# Substitutions in a minibinder against a Paenibacillus NLP/P60 protein

The starting design was a 64-residue, three-helix minibinder that laid its first two helices against an NLP/P60 family protein from Paenibacillus mucilaginosus. All structures and effects described here came from computational prediction, not from measurement.

Target sequence, possibly one domain of the protein: MNKLLKASAMALSLMVTTISVGTAMPSRTEAAISSTTGSRIVTTAKSYIGDVDYRFGTRDASRLIFDCSSFTQFILKKHGISVPWSSREQAKEGNWISKSKLRAGDLVFFSVGTPGRIDHVGIYVGNGKFISNTRSAGVVITSMTSGYWEDRYITGRRL

Starting binder: SIDKYKNKYEYFKELSSQEEPDYQELIDMAKEILQDMKDSGTLDEEAIKEIKRRFNRAEEILKQ

Predicted starting complex, target first:
Amino acid sequence: MNKLLKASAMALSLMVTTISVGTAMPSRTEAAISSTTGSRIVTTAKSYIGDVDYRFGTRDASRLIFDCSSFTQFILKKHGISVPWSSREQAKEGNWISKSKLRAGDLVFFSVGTPGRIDHVGIYVGNGKFISNTRSAGVVITSMTSGYWEDRYITGRRL
Amino acid sequence: SIDKYKNKYEYFKELSSQEEPDYQELIDMAKEILQDMKDSGTLDEEAIKEIKRRFNRAEEILKQ
């Protein structure tokens, strides 16, 4: 085994190095937002239902015109959280969260056309539903466990 | 309908091909995809073989 092994997070139980001088081996897991902050993010996003227009490639907070990812960026910024504009870059932020462990405020990512290509992002609100800005309906709460989005889910992120 | 695992699998393949992927995330994603296939009763032997290969490679690298 190469002595340069870089074990992530927890050293695996079979690491031959027995020096455990309370070694806080650096964990690359970033601190996650609290469940309270996650709920507040959802409340803020819901307050924009009916107030936002959709335009691809747009981030206009003065007119409330956004695409899907600039809307998430706008909402998160109100809670002191900075993320990149594009949905594909947002999918690299925070910690990966399995679909079964999503909670309010987590980001959820979907394909639209090409399988595996992230083309849409929203904010998980609970009970298999998420809120996002859409071309067809503006800001809307939609199921991710049935209908159009069910088979398009790709990944989740807790910031 | 489109298989539930396909979007996750295609994304997983893309991530696993990056120069410096997050190997712990790949391991966790592989487990989720395999569980989805089991839950749906899907038997896609080639996808299962490929997911396991990439899973095993990620585990080996993390142990090095």

On binder helix 1, K4 formed a salt bridge with target E150, and N7 hydrogen-bonded to target S111 and the backbone of G116 and D151. Binder K8 and Y11 flanked target I154, while binder K6 and E10 rested on target P115. On helix 2, binder E25, D28, M29 and E32 surrounded target W96.

Each mutant was built on, and compared with, the best design so far, called the reference. Substitutions always refer to the binder.

## 1. E10P+E14Q

In helix 1, E10 lay against target P115 and E14 grazed target G116. For this mutant, predicted affinity declined sharply, and no reliable pose emerged. Proline lacks the backbone NH that a helix needs and may have distorted this one, although the two substitutions were not separated.

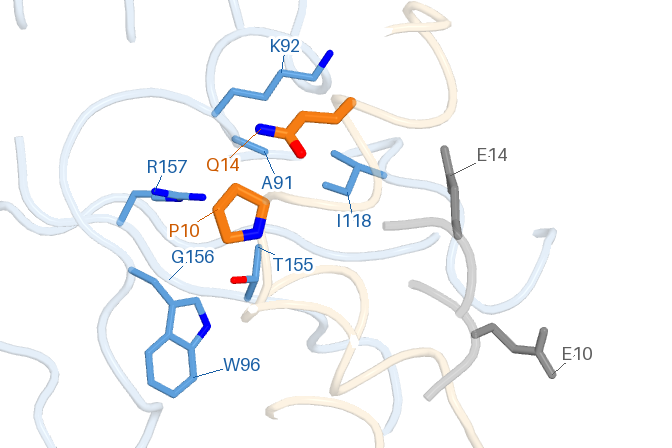
E10P+E14Q on the reference pose near target A91, K92 and I118, with old side chains gray, new ones orange and target residues blue. The close-ups each come from a single predicted structure, whose polar contacts are dashed; a bond that most other predictions lack is treated as absent in the text.

## 2. E32R+L62Y

E32 in helix 2 touched target W96 and S98 and hydrogen-bonded to the K99 backbone. L62 in helix 3 had no lasting target contact. With these substitutions, modelled affinity fell steeply and the binder could not be placed with confidence. Reversing the charge near target K99 may have hurt, as may the bulkier tyrosine.

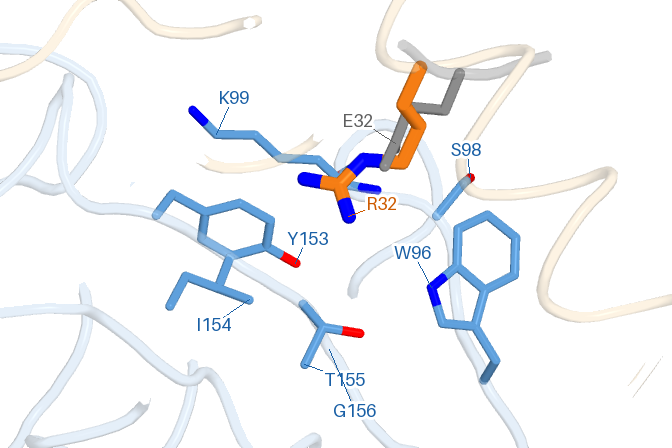
E32R on the reference pose beside target W96, S98 and K99.

## 3. M29G+Q64H

M29 in helix 2 leaned on target W96, while the terminal Q64 made no consistent contact. Relative to the reference, the pair made the predicted interaction far weaker, leaving no dependable pose. Glycine removes a hydrophobic side chain and loosens a helix, making M29G the likelier, though unproven, cause.

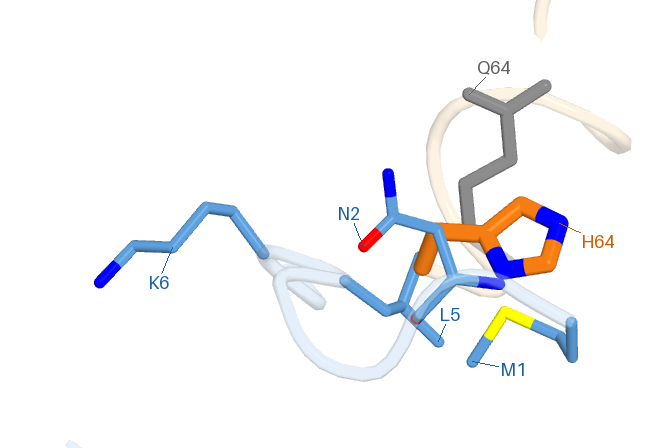
Q64H on the reference pose near target M1, N2, L5 and K6.

## 4. K8V+E32H

K8 in helix 1 lay along target Y153 and I154, and E32 met target W96, S98 and K99. The verdict was greatly reduced predicted binding, without a credible pose. Valine lacks lysine's reach and histidine lacks glutamate's negative charge, so either helix could have lost its hold.

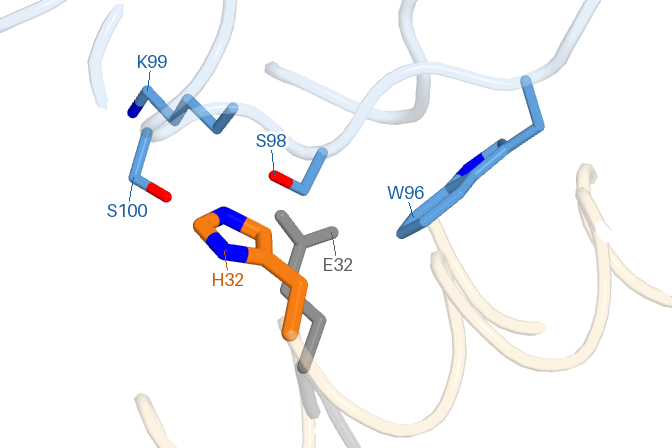
E32H on the reference pose beside target W96, S98 and K99.

## 5. E10R+E25N

E10 touched target P115, while E25 in helix 2 rested on target W96 and formed a salt bridge with R157. Computed affinity dropped heavily, and no pose was trustworthy. Neutral asparagine cannot keep that salt bridge, but the new arginine may also have contributed.

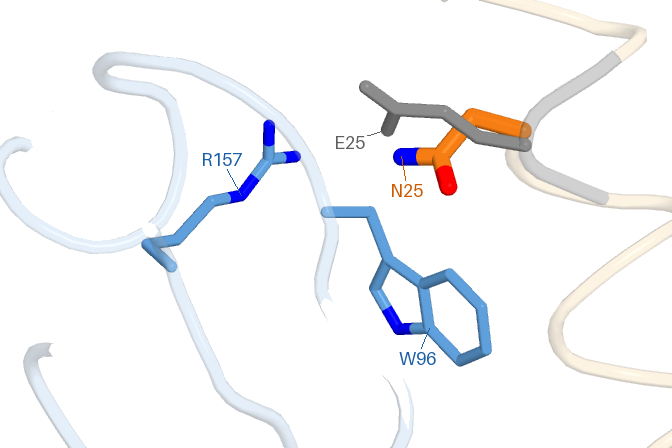
E25N on the reference pose beside target W96 and R157.

## 6. Y11N

Y11 in helix 1 nestled against target G116, I118, I154 and T155. With asparagine in its place, predicted affinity fell a long way and the binder had no settled position. This single substitution suggested that a small polar side chain could not replace the ring on this largely nonpolar patch.

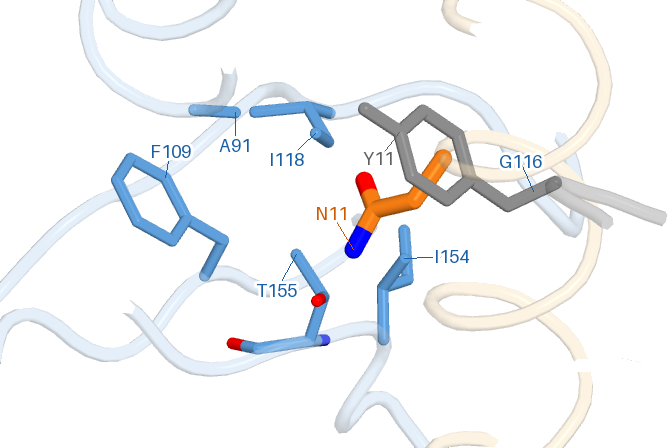
Y11N on the reference pose among target G116, I118, I154 and T155.

## 7. E10L

E10 held a charged side chain against target P115. Leucine made the predicted interaction stronger, and this mutant became the reference. L10 kept the P115 contact, while binder K6 and N7 lost theirs. Leucine favors helices and probably suited the nonpolar proline ring better than a carboxylate did.

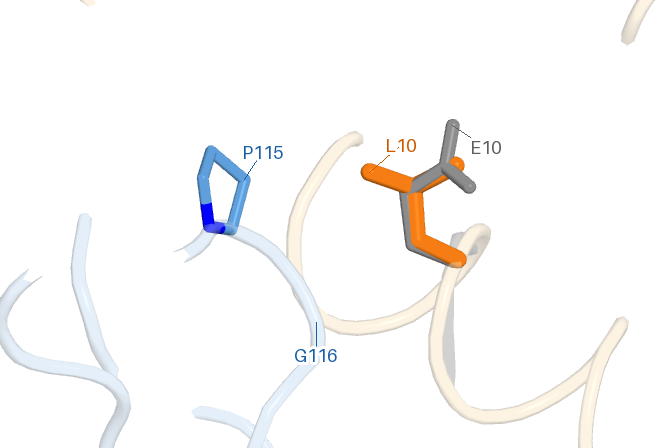
E10L beside target P115 and G116.

## 8. Y11H+E14R

Y11 now contacted target I118, I154 and T155, and E14 still brushed target G116. The prediction was much poorer binding, with no reliable pose. Histidine is smaller and more polar than tyrosine and may have covered the isoleucines poorly, though the charge reversal at position 14 clouded the reading.

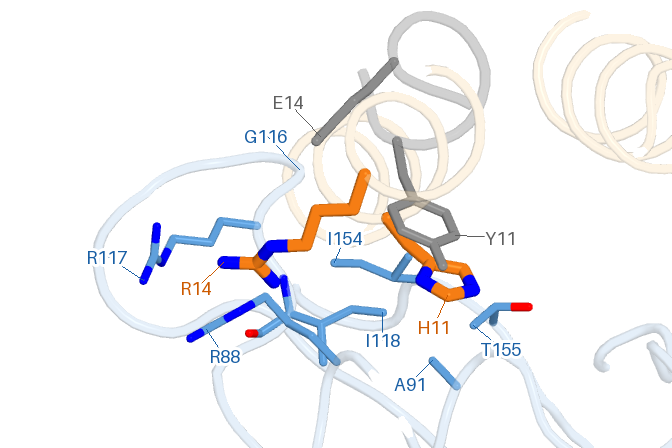
Y11H+E14R on the reference pose near target G116, R117, I118 and I154.

## 9. E14P

E14 in helix 1 only skimmed target G116. For the proline mutant, modelled affinity declined severely and no convincing pose remained. With so little contact to lose, disruption of the helix carrying L10 and Y11 was the probable explanation.

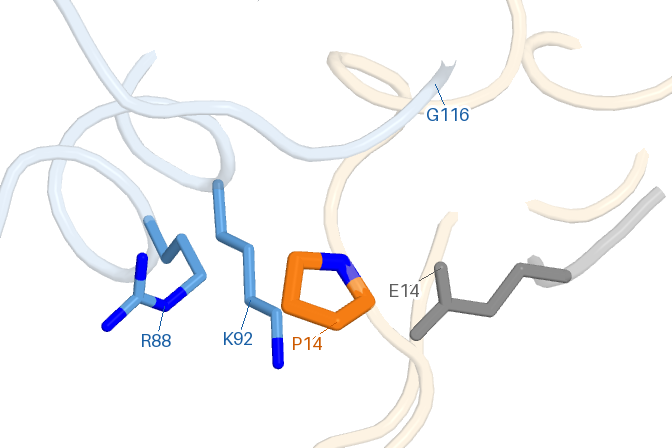
E14P on the reference pose near target R88, K92 and G116.

## 10. Y11H+E32K

Y11 sat on target I118, I154 and T155, and E32 reached target W96, S98 and K99. When both were replaced, predicted affinity plunged and the placement became uncertain. Every replacement of either residue had gone this way, but only the importance of Y11 had been tested in isolation.

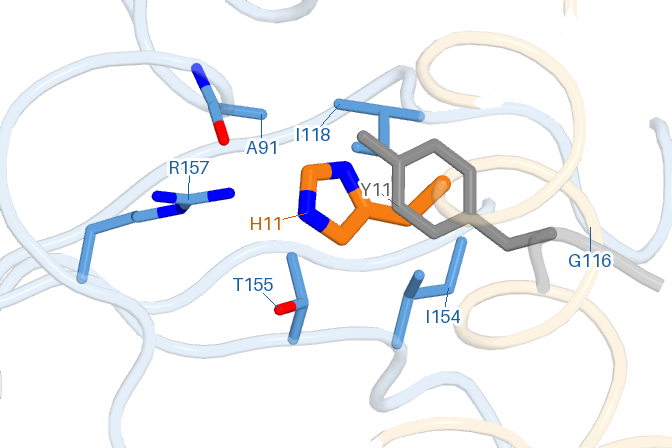
Y11H on the reference pose among target I118, I154 and T155.

## 11. D28G+K63A

D28 in helix 2 pressed on target W96, while K63 in helix 3 had no stable target contact. The pair strengthened the predicted interaction and joined E10L in the reference.

G28 only grazed target W96, and A63 brushed target M25. Binder D22 gained a salt bridge to target R157 and binder E25 a hydrogen bond to target T155, while binder E32 stopped packing on W96 and S98. Removing the aspartate may have let helix 2 settle differently, but neither substitution was tested alone.

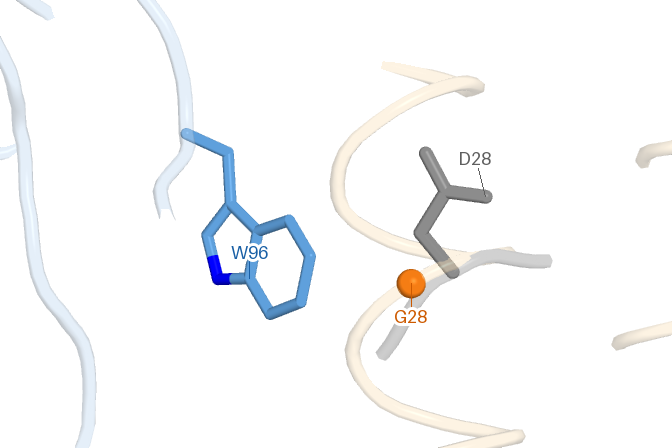
D28G beside target W96.

## 12. M29V+Q64L

M29 rested on target W96, and Q64 had no persistent target contact. The verdict was essentially unchanged predicted binding, so the reference stayed. V29 still touched W96, although the pose shifted and binder K8 lost contact with target I154. A smaller hydrophobic side chain apparently sufficed at position 29.

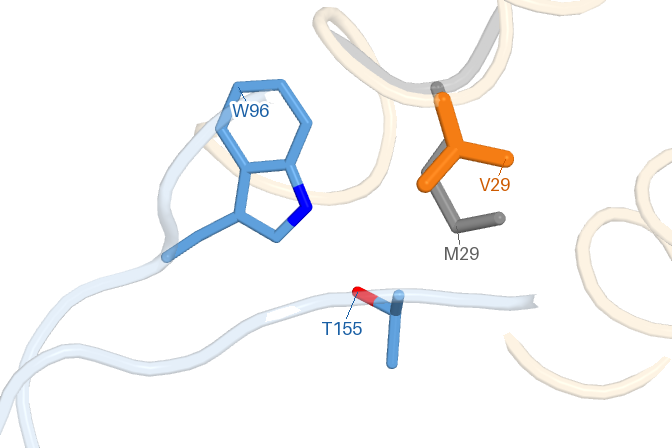
M29V beside target W96 and T155, with the reference laid onto the new pose.

## 13. E25D

E25 touched target W96, hydrogen-bonded to T155 and paired with R157. For the aspartate mutant, predicted affinity declined. D25 kept the W96 contact and the salt bridge but lost the hydrogen bond, probably through its shorter reach, and binder D22 lost its bridge to R157. The pose shifted, with binder Y5 meeting target L5 and binder Y9 and F12 meeting target L12.

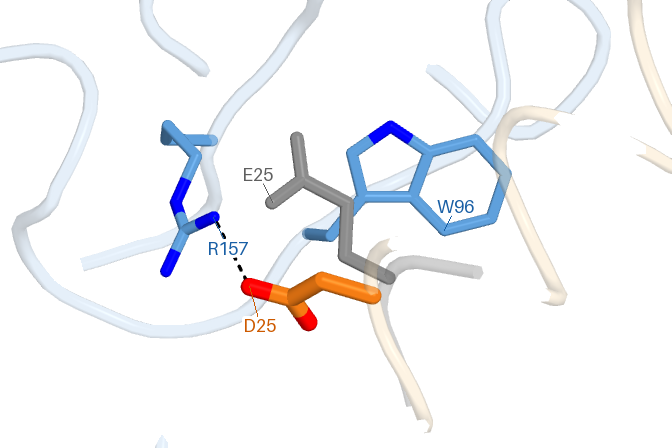
E25D beside target W96 and R157, with the reference laid onto the new pose.

## 14. Y5W+Q24K

Y5 in helix 1 had no steady partner on the target, and Q24 in helix 2 lightly touched target S27, R28 and T29. With these substitutions, predicted affinity rose, and both were carried into the reference. W5 also made no lasting target contact, and K24 merely brushed target W96. The contacts did not explain the gain.

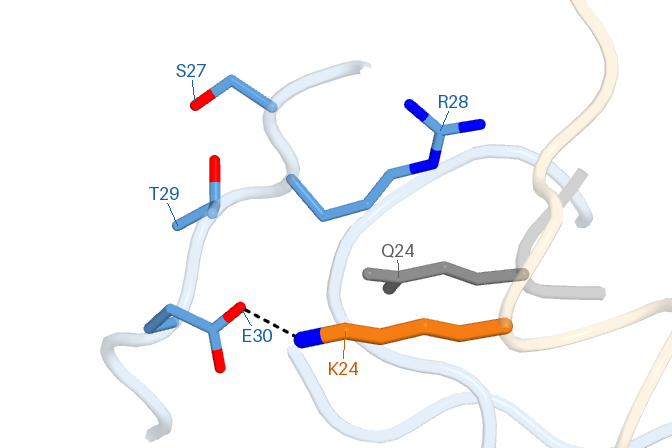
Q24K near target S27, R28, T29 and E30.

## 15. E25D

In the updated reference, E25 still engaged target W96, T155 and R157. This time aspartate made the predicted interaction neither stronger nor weaker, and it was not kept. D25 again retained W96 and R157, while the T155 hydrogen bond and binder D22's salt bridge disappeared. Those losses evidently did not always carry a cost, so the case for glutamate depended on the background.

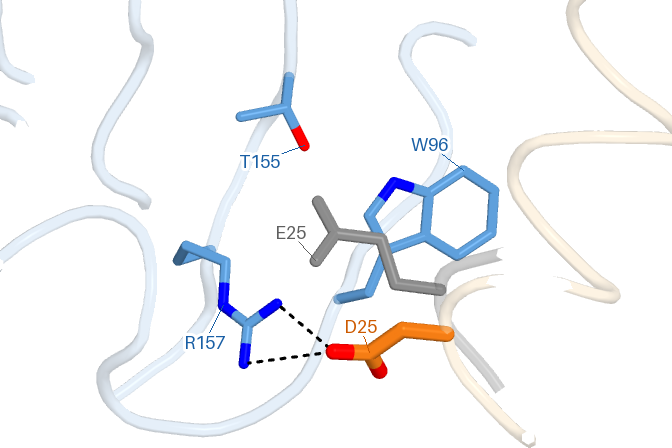
E25D beside target W96, T155 and R157.

## 16. K4A

K4 in helix 1 touched target E150 and D151, forming a salt bridge with E150. Predicted binding came out about the same, and the reference stood. A4 retained only the D151 contact. The bridge apparently added little, as is common for ion pairs exposed to water.

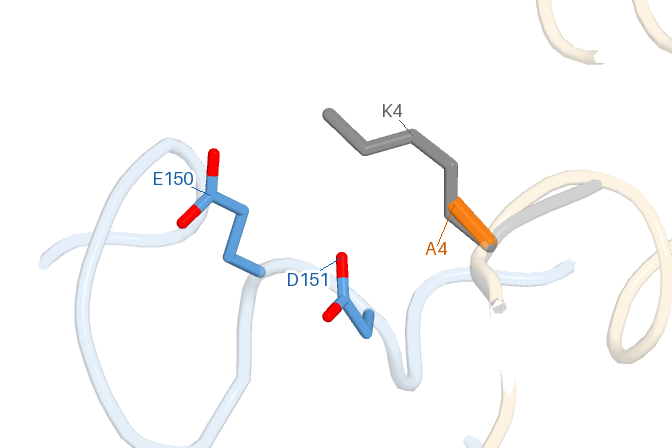
K4A beside target E150 and D151.

## 17. K4A+K8P

K4 met target E150 and D151, and K8 ran along target Y153 and I154. For this mutant, computed affinity collapsed and no dependable pose was found. Since K4A alone was tolerated, K8P was the likely cause. Proline would remove the long side chain and disturb the helix between binder N7 and Y11.

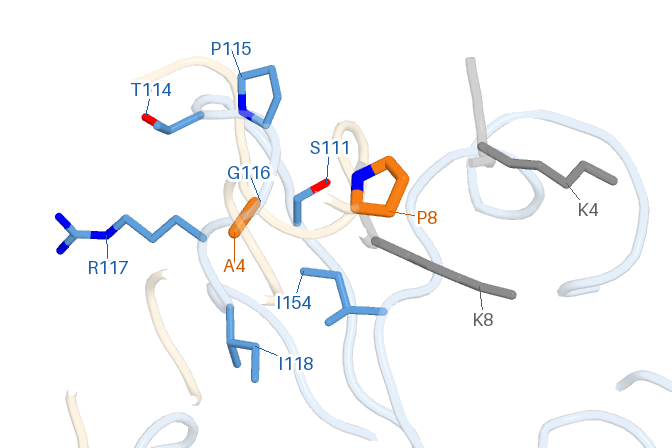
K4A+K8P on the reference pose near target S111, P115, G116 and I154.

## 18. D3N+K8P

D3, in the loop before helix 1, had no regular target contact, whereas K8 touched target Y153 and I154. With this pair, predicted affinity fell drastically, again without a reliable pose. The shared proline was the simplest explanation, although D3N was never tested alone.

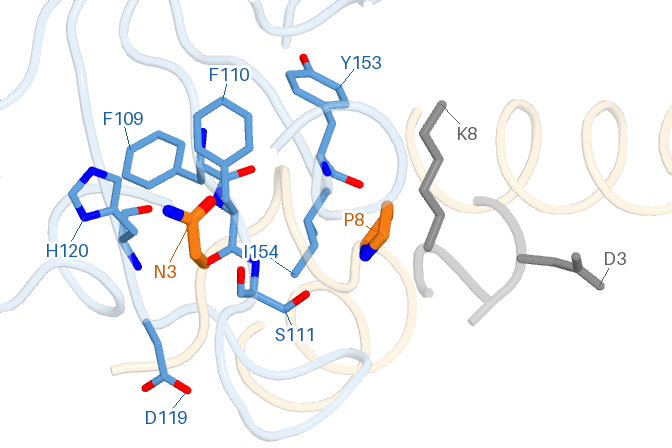
D3N+K8P on the reference pose near target S111, Y153 and I154.

## What the target favored

The best design carried Y5W+E10L+Q24K+D28G+K63A. It had a confidently modelled interface and was predicted to bind far better than the start.

Final binder: SIDKWKNKYLYFKELSSQEEPDYKELIGMAKEILQDMKDSGTLDEEAIKEIKRRFNRAEEILAQ

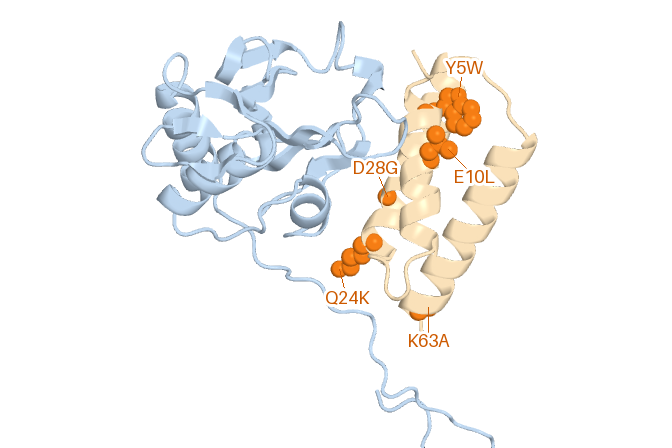
The final complex, with the target pale blue, the binder pale orange and side chains that differ from the start as orange spheres.

The predictions favored an intact helix 1, with tyrosine at binder position 11 covering target G116, I118 and I154, and hydrophobic leucine at position 10 against target P115. Binder K8 was best left along target Y153 and I154. Binder N7 hydrogen-bonded to target S111 and nearby backbone, but was never varied. The salt bridge from binder K4 appeared dispensable.

On the helix 2 side, the predictions favored methionine or valine at binder position 29 against target W96, and acidic residues at 22 and 25 facing target R157. Glutamate was the safer choice at 25 and also reached target T155. Position 28 needed no side chain. Keeping binder E32 near target K99 looked prudent, although it was only ever changed alongside another residue.

The clearest things to avoid were proline within helix 1 and a smaller, more polar residue at position 11. Glycine at 29, a neutral residue at 25 and a positive charge at 32 were also suspect, on the weaker evidence of paired substitutions.